A lone tryptophan sat on a helix of our target, an Hpt domain-containing protein from an uncultured Desulfovibrio species. Around it lay arginines, aspartates and two short loops, and this was the site that an antibody Fv was modelled against. Nothing was measured in a lab: every structure and every verdict came from computation.

Here is the target: MGEHFLDVKEALPRVGGNETLYRKLLGTFMEDERETAVQVEGALRNDDRDTAWKLVHNLKGAAANLGAKPLASAAFELEMAIRAGADTAALLGRFSRTLTDTLVAMATYRSA

And here is the starting Fv: VH: QVQLQQPGAELVKPGASVKLSCKASGYTITRHVMHWVKQRPGRGLEWIGRISSFDGVAAYNEKFKSKATLTVDKPSSTAYMALSSLTSADSAVYYCARLPNGGKNKMDYWGQGTTLTVSS VL: QAVVTQESALTTSPGETVTLTCRSSTGAVTTGNNANWVQEKPDHLFTGLIGGTSNRAPGVPARFSGSLIGDKAALTITGGQTEDEAIYFCALIGVSGTVFGGGTKLTVL

Predicted complex (target, then binder):
Amino acid sequence: MGEHFLDVKEALPRVGGNETLYRKLLGTFMEDERETAVQVEGALRNDDRDTAWKLVHNLKGAAANLGAKPLASAAFELEMAIRAGADTAALLGRFSRTLTDTLVAMATYRSA
Amino acid sequence: QVQLQQPGAELVKPGASVKLSCKASGYTITRHVMHWVKQRPGRGLEWIGRISSFDGVAAYNEKFKSKATLTVDKPSSTAYMALSSLTSADSAVYYCARLPNGGKNKMDYWGQGTTLTVSS
Amino acid sequence: QAVVTQESALTTSPGETVTLTCRSSTGAVTTGNNANWVQEKPDHLFTGLIGGTSNRAPGVPARFSGSLIGDKAALTITGGQTEDEAIYFCALIGVSGTVFGGGTKLTVL
């Protein structure tokens, strides 16, 4: 279940197999991105597509590097809709749920 | 007050290129998407493309990919559309527009349009 | 290569309710298409009415409403007035592009 949200096997080589460093990077991501879905929603409600795009774009890159593939995919779809001026409501919902589940998987891995 | 200012008219010869301007004032251009639209008499509205002013990335209607190039100059708050290899089929009114996106500021804004005439 | 189809013309009378529709050739219109309705009056006077399927722009009379009806976007004018005589365009905004419909000429007699 957690493996669906976090592909450690793909990501760990990017830090030279250093599991202690990888766990630290997961912790930093969790602290930095905990409120990101709420911040994106607020930015979109205020017609601040620049801020919304930056938040989602940065999260997408970090998530991909850490092996959080479903989250990176949800962020990509949301980023494209923001860039297009298309509706974002359903994509934001999926992004928010995927972020929540990814953070749980990261926390589980860090505790193990 | 939000305004999109366009030149009223442009007269060009076939085969030439033209760069149409759309100066935005009264809002932060980087927070919004700018659309470009073609209107010929009796033919309705054709979407040419959009540009995301915050990252400068444009997307185009396939019909216009080899015809139009969209750019934004952030310091002057001006969007541009370059049209190349002009023919009489390019004679039209061209609008820049900021369309509503469902956010807090739900107003659309349209430029007054530039009438482009391609004639010898 | 989506095609957006609207009624070419509709006739109504003052006080009547009329509904304009907007259909996509690629499938059902959803909220993801961010349907927009724009009114054109003489001398290329464009006024945005509805964005995001149903969100009325500030200053637009309450008689204008946007919705989804079946597979289509819809603009409903409840209690139409003579000044509502105009051409109405829908636009569907998607990730791959925006498509305008051909416009509906509304006549109020």
């Amino acid at each position: 279940m957690g493996e669906h949200f976090l592909d450690v096997k793909e990501a760990l080589p990017r830090v030279g197999g250093n599991e202690t460093l990888y766990r630290k990077l997961l912790g930093t991501f969790m602290e930095d991105e905990r409120e990101t879905a709420v911040q994106v929603e607020g930015a979109l409600r205020n017609d601040d597509r620049d801020t919304a795009w930056k938040l989602v774009h940065n999260l997408k890159g970090a998530a991909a590097n850490l092996g959080a593939k479903p989250l990176a995919s949800a962020a990509f779809e949301l980023e494209m809709a923001i860039r297009a001026g298309a509706d974002t409501a359903a994509l934001l919902g999926r992004f928010s749920r995927t972020l929540t589940d990814t953070l749980v998987a990261m926390a589980t891995y860090r505790s193990a | 007050q939000v305004q999109l200012q366009q030149p009223g008219a442009e007269l060009v010869k076939p085969g030439a290129s033209v760069k149409l301007s759309c100066k935005a004032s009264g809002y932060t251009i980087t927070r919004h998407v700018m659309h470009w639209v073609k209107q010929r008499p009796g033919r309705g509205l054709e979407w040419i493309g959009r540009i995301s002013s915050f990252d400068g990335v444009a997307a185009y209607n396939e019909k216009f990919k080899s015809k139009a190039t969209l750019t934004v100059d952030k310091p002057s708050s001006t969007a541009y559309m370059a049209l190349s290899s002009l023919t009489s089929a390019d004679s039209a009114v061209y609008y820049c527009a900021r369309l509503p996106n469902g956010g807090k500021n739900k107003m659309d804004y349209w430029g007054q349009g530039t009438t482009l005439t391609v004639s010898s | 290569q989506a095609v957006v189809t609207q009624e070419s013309a509709l006739t109504t009378s003052p006080g009547e309710t009329v509904t304009l529709t907007c259909r996509s050739s690629t499938g059902a219109v959803t909220t993801g298409n961010n349907a927009n309705w724009v009114q054109e009056k003489p001398d290329h006077l464009f006024t945005g009415l509805i964005g995001g399927t149903s969100n009325r722009a500030p200053g637009v009379p309450a008689r204008f409403s946007g919705s989804l009806i079946g597979d289509k976007a819809a603009l409903t004018i409840t209690g139409g007035q003579t000044e509502d005589e105009a051409i109405y365009f829908c636009a569907l905004i998607g990730v791959s592009g925006t498509v305008f419909g051909g416009g509906t000429k509304l006549t109020v007699l």

I'll number each chain sequentially, without an antibody scheme, and mark antibody residues VH or VL. Unmarked residues, like that tryptophan, W53, belong to the target. A script chose the substitutions, and each mutant was built on the running best and compared with it.

We begin in CDR-H2 with VH F54W. The phenylalanine rested against R49, D50, W53 and I82. This substitution was predicted to be beneficial, and it became the running best. The tryptophan kept R49, D50 and W53 and traded I82 for R83, while VH R98 gained a salt bridge to D47. The broader ring probably covered this patch more fully.

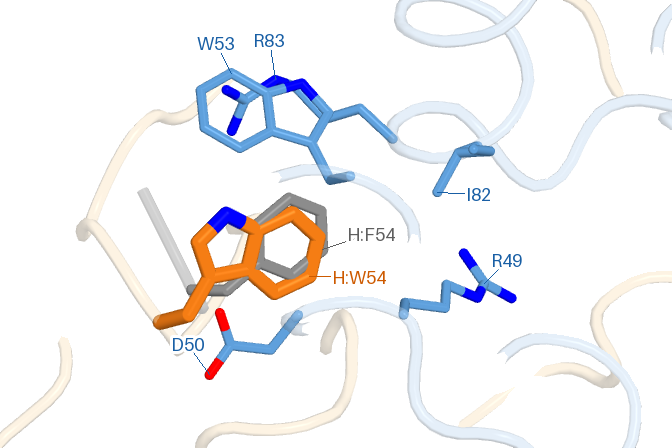
VH F54W beside R49, D50, W53, I82 and R83, with the old side chain gray, the new one orange and target residues blue. Each close-up shows one of several predicted models, with close polar atoms joined by dashes; the description keeps to bonds found in a majority of the models.

Next came VH R31K in CDR-H1, where the arginine formed a salt bridge with D48 and a backbone hydrogen bond with R49. The change was predicted to be advantageous and was carried forward. Lysine preserved both interactions and added a backbone bond to D50. Perhaps the shorter side chain let the loop settle closer without giving up its charge.

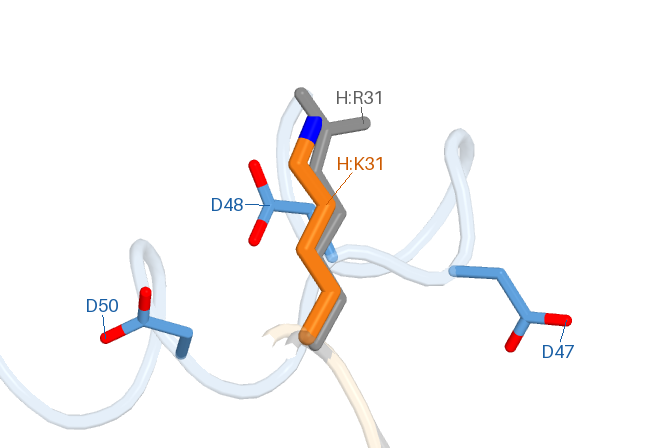
VH R31K with D47, D48 and D50.

The third mutant combined VH K31R/R50E with VL G94S. VH K31 held D48, R49 and D50, VH R50 leaned on A84, and VL G94 only grazed A84 and A86. The combination was predicted to be severely damaging, and it was dropped. No reliable binding arrangement emerged. Reversing the charge at VH position 50 was a plausible cause, but the substitutions were not separated here.

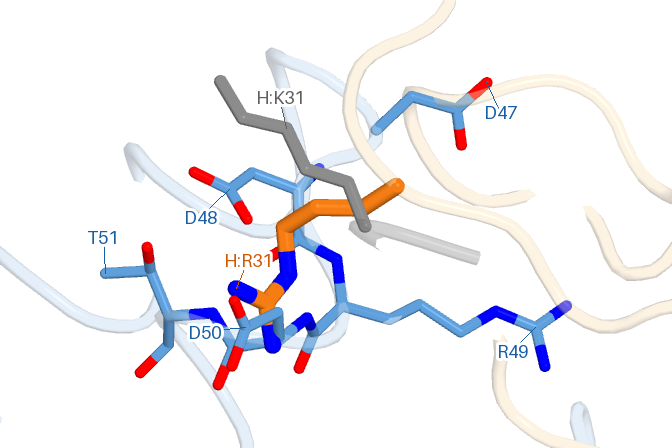
VH K31R, overlaid on the earlier design's pose, with D47, D48, R49, D50 and T51.

In CDR-H3, VH P100H replaced a proline whose backbone hydrogen-bonded to R49. The predicted effect was strongly deleterious, so the proline stayed. Histidine bonded to D47 instead, while VH H32 and VH R98 lost bonds to that aspartate. Proline's rigidity may have organized the loop for a network that one new bond could not replace.

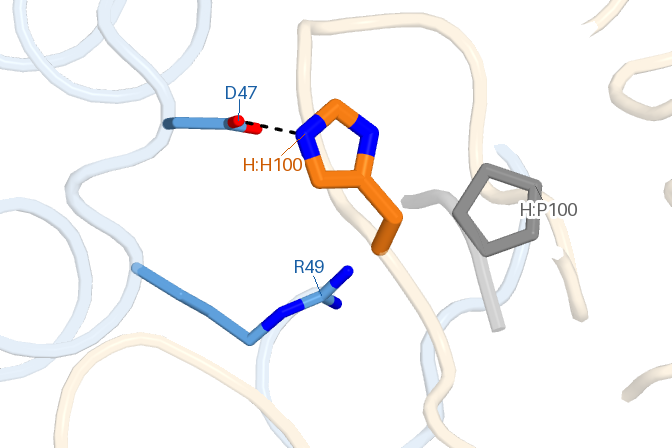
VH P100H with D47 and R49.

VH W54F then put phenylalanine back where tryptophan lay against R49, D50 and W53. The reversal was predicted to be highly damaging, and tryptophan was retained. Phenylalanine touched those residues plus I82 and R83, but VH K31 lost its backbone bond to D50 and VH H32 its bond to the D47 backbone. Both directions of the swap favored the larger ring, possibly because it seated CDR-H1 better.

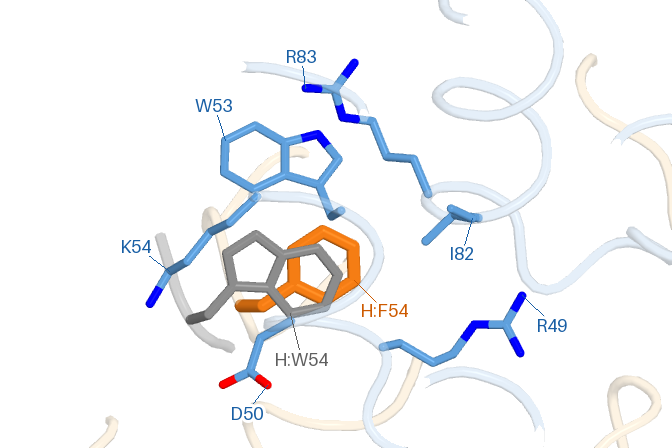
VH W54F among R49, D50, W53, K54, I82 and R83.

VH R50K exchanged the arginine resting on A84 for another positive residue. It was predicted to be strongly deleterious and was discarded. The complex could not be modelled with confidence. Charge alone was apparently insufficient, and I would infer that arginine's reach or its flat guanidinium group mattered.

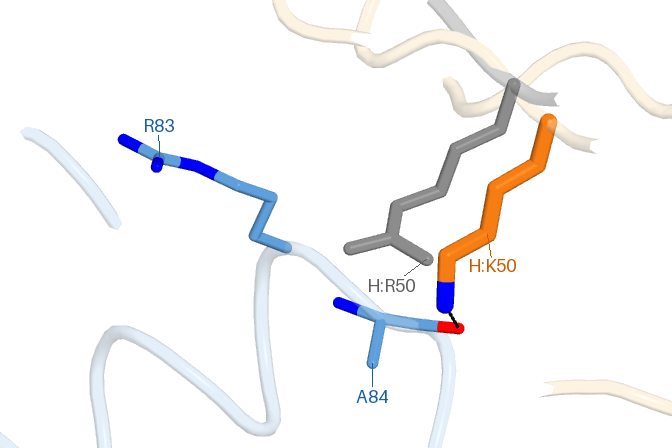
VH R50K near R83 and A84.

Now consider VH D108S with VL G32A/G94S. VH D108 had no stable target contact, VL G32 brushed A86 and D87, and VL G94 brushed A84 and A86. Together the substitutions were predicted to be beneficial, and all three entered the running best. Their own contacts hardly changed. Elsewhere, VH K104 gained hydrogen bonds to R45, N46 and D47, while other interactions, including the VH R98 salt bridge, disappeared. A shift in CDR-H3 may have been responsible, though no single substitution can take the credit.

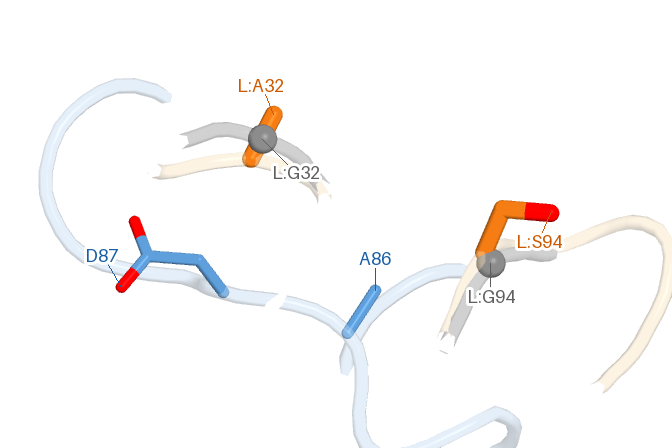
VL G32A/G94S near A86 and D87.

Another mutant paired VH D55E with VL A32L. The aspartate made a salt bridge to R83, and the alanine skimmed A86 and D87. The pair was predicted to be deleterious, leaving the running best in place. Glutamate kept the bridge and reached W53, and leucine remained peripheral. However, VH V57 lost R83, and the VH S52 hydrogen bond moved to the R83 backbone. The longer acid may have displaced that arginine, although the leucine could also have contributed.

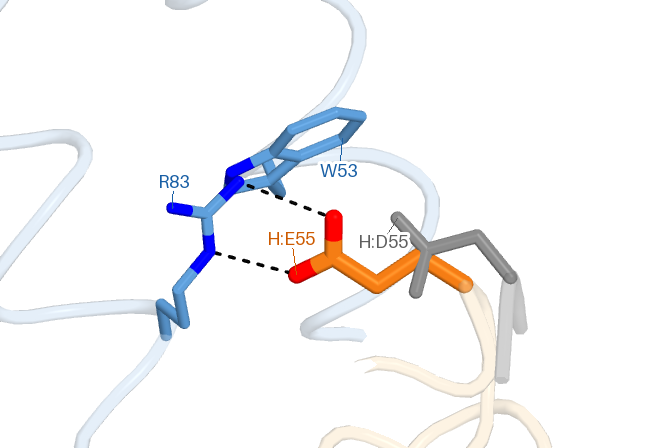
VH D55E with W53 and R83.

VH M107I altered a CDR-H3 residue with no lasting contact with the target. This was predicted to be damaging, and methionine was kept. Isoleucine made no steady contact either, while VH K104 lost its bond to N46 and VH N105 gained one to D47. Those contacts did not explain the result.

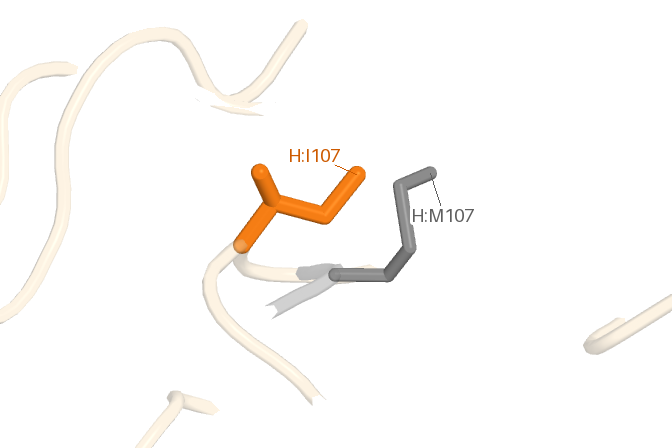
VH M107I, with no target residue close enough to draw.

In VH T30S/K106T, the original threonine lay just within reach of D50, and the lysine had no consistent partner on the target. Predicted to be advantageous, this mutant became the running best. Neither new residue engaged the target any further. But VH K31 regained its backbone bond to D50, VH H32 bonded to D47 and VH V33 met R83, as VH K104 released R45, N46 and D47. The pair seemed to act indirectly, shifting contact toward CDR-H1.

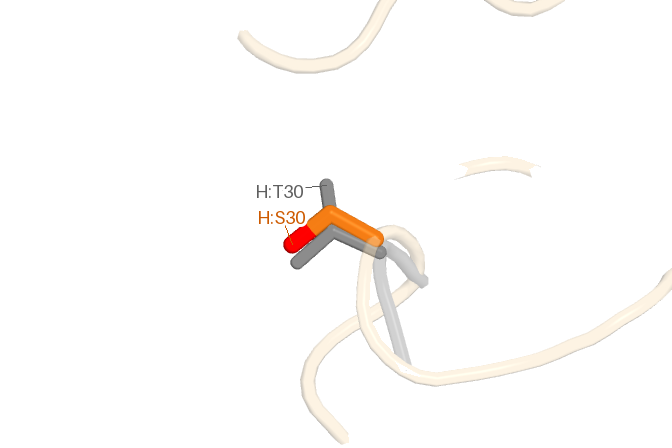
VH T30S, with no target residue near enough to show.

Over in CDR-L3 came VL I93K/G97P. The isoleucine lightly touched A84, G85 and A86, and the glycine had no steady contact. This mutant was predicted to be severely deleterious and was set aside. It gave no dependable pose. A charge beside that small, nonpolar patch could have been costly, or proline could have distorted the loop.

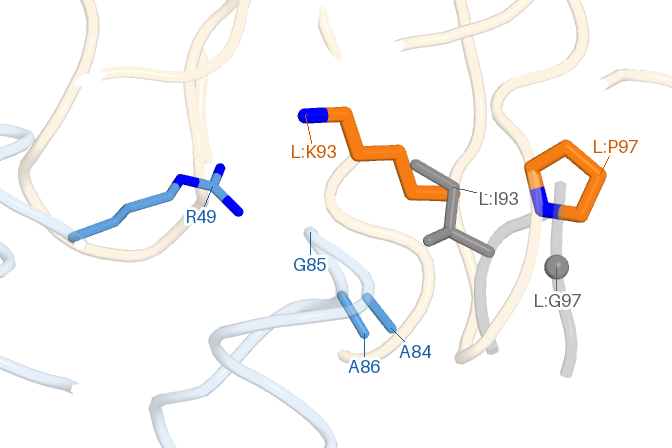
VL I93K/G97P with R49, A84, G85 and A86.

VH S52D put an acid in place of a serine that hydrogen-bonded to R83. The prediction was strongly damaging, so serine remained. Aspartate did form a salt bridge with R83, but VH V33 lost that arginine, and the bonds from VH H32 to D47 and VH L99 to R49 went too. With VH D55 already pairing with R83, a second acid may have upset the arrangement.

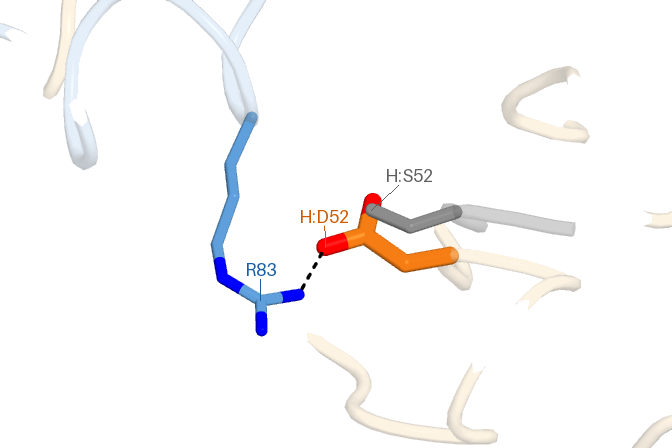
VH S52D beside R83.

Then came VH R50E/D55E/G103Q. By now VH R50 lay against R83 and A84 and bonded to the R83 backbone, VH D55 paired with R83, and the VH G103 backbone bonded to T88. The trio was predicted to be highly deleterious and went no further. Its placement on the target was too uncertain to read. Losing VH R50 again fitted the earlier pattern, though the longer acid or the loss of glycine's flexibility could also have hurt.

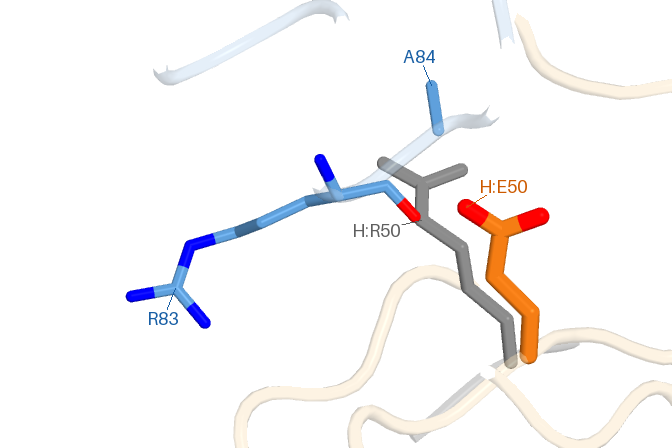
VH R50E, overlaid on the earlier design's pose, with R83 and A84.

VH L99N changed a leucine whose backbone hydrogen-bonded to R49. It was predicted to be severely damaging, and leucine stayed. No convincing complex was found. Asparagine could make the same backbone bond in principle, so I suspect the hydrophobic side chain had supported the shape of CDR-H3.

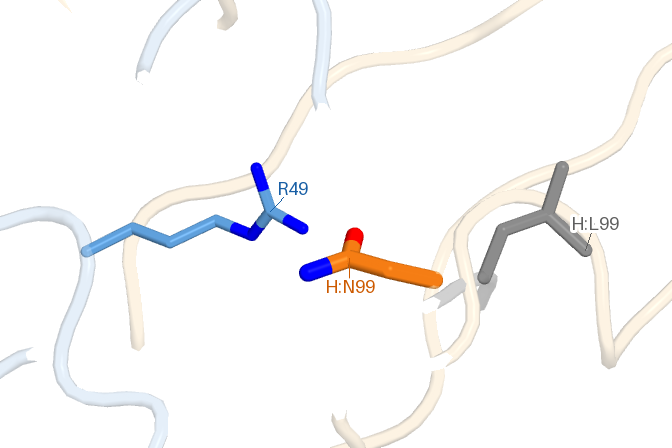
VH L99N beside R49.

VH S30H/V57W/L99E touched all three VH loops. The serine grazed D50, the valine rested on R83, and the leucine's backbone held R49. This mutant was predicted to be strongly deleterious and was not kept. Again there was no trustworthy pose. Another polar replacement for the leucine may have been enough, but a bulky tryptophan could have crowded R83, and the histidine's role was unresolved.

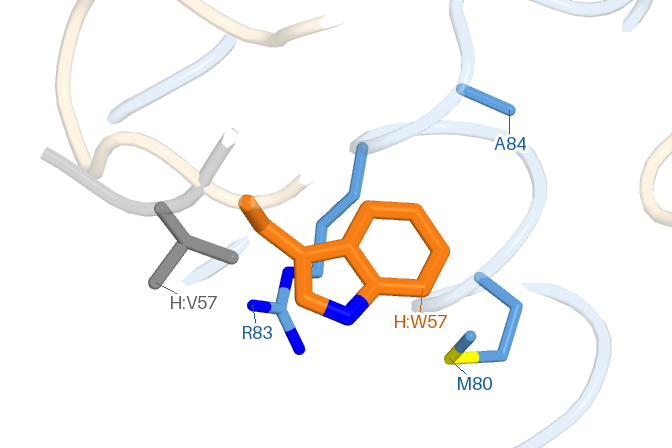
VH V57W with M80, R83 and A84.

The overall best therefore carried VH T30S/R31K/F54W/K106T/D108S and VL G32A/G94S. Its interface was confidently modelled and predicted to be far better than the starting one.

Here is its sequence: VH: QVQLQQPGAELVKPGASVKLSCKASGYTISKHVMHWVKQRPGRGLEWIGRISSWDGVAAYNEKFKSKATLTVDKPSSTAYMALSSLTSADSAVYYCARLPNGGKNTMSYWGQGTTLTVSS VL: QAVVTQESALTTSPGETVTLTCRSSTGAVTTANNANWVQEKPDHLFTGLIGGTSNRAPGVPARFSGSLIGDKAALTITGGQTEDEAIYFCALISVSGTVFGGGTKLTVL

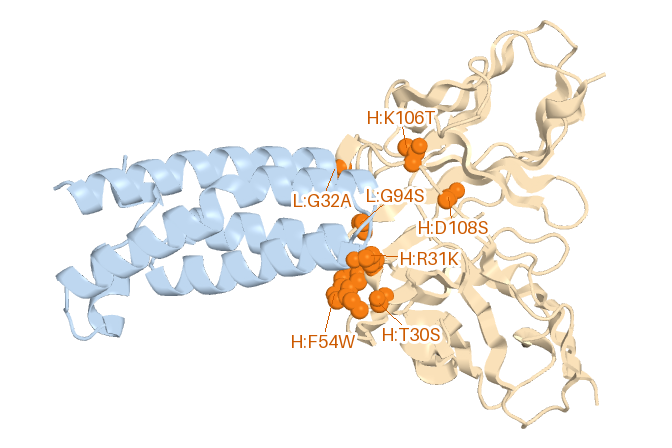
The whole final complex, with the target pale blue, the binder pale orange and side chains that differ from the start as orange spheres.

So what did this target want from a binder? The predictions favored tryptophan at VH 54 against R49, D50 and W53, and lysine over arginine at VH 31, opposite D48. Around R83 they favored arginine at VH 50, a small neutral serine at VH 52 and, less certainly, aspartate at VH 55 and valine at VH 57. VH H32 and VH R98 supplied polar partners for D47, while leucine and proline at VH 99 and 100 presented backbone to R49. Smaller neutral residues at VH 30, 106 and 108 were favored only as parts of combinations.

The predictions argued against replacing VH R50, even with lysine, adding an acid at VH 52, making VH 99 polar, or putting histidine at VH 100, isoleucine at VH 107 or the lysine and proline pair in CDR-L3. Above all, they favored preserving the network around D47, R49 and R83 over adding any one attractive contact.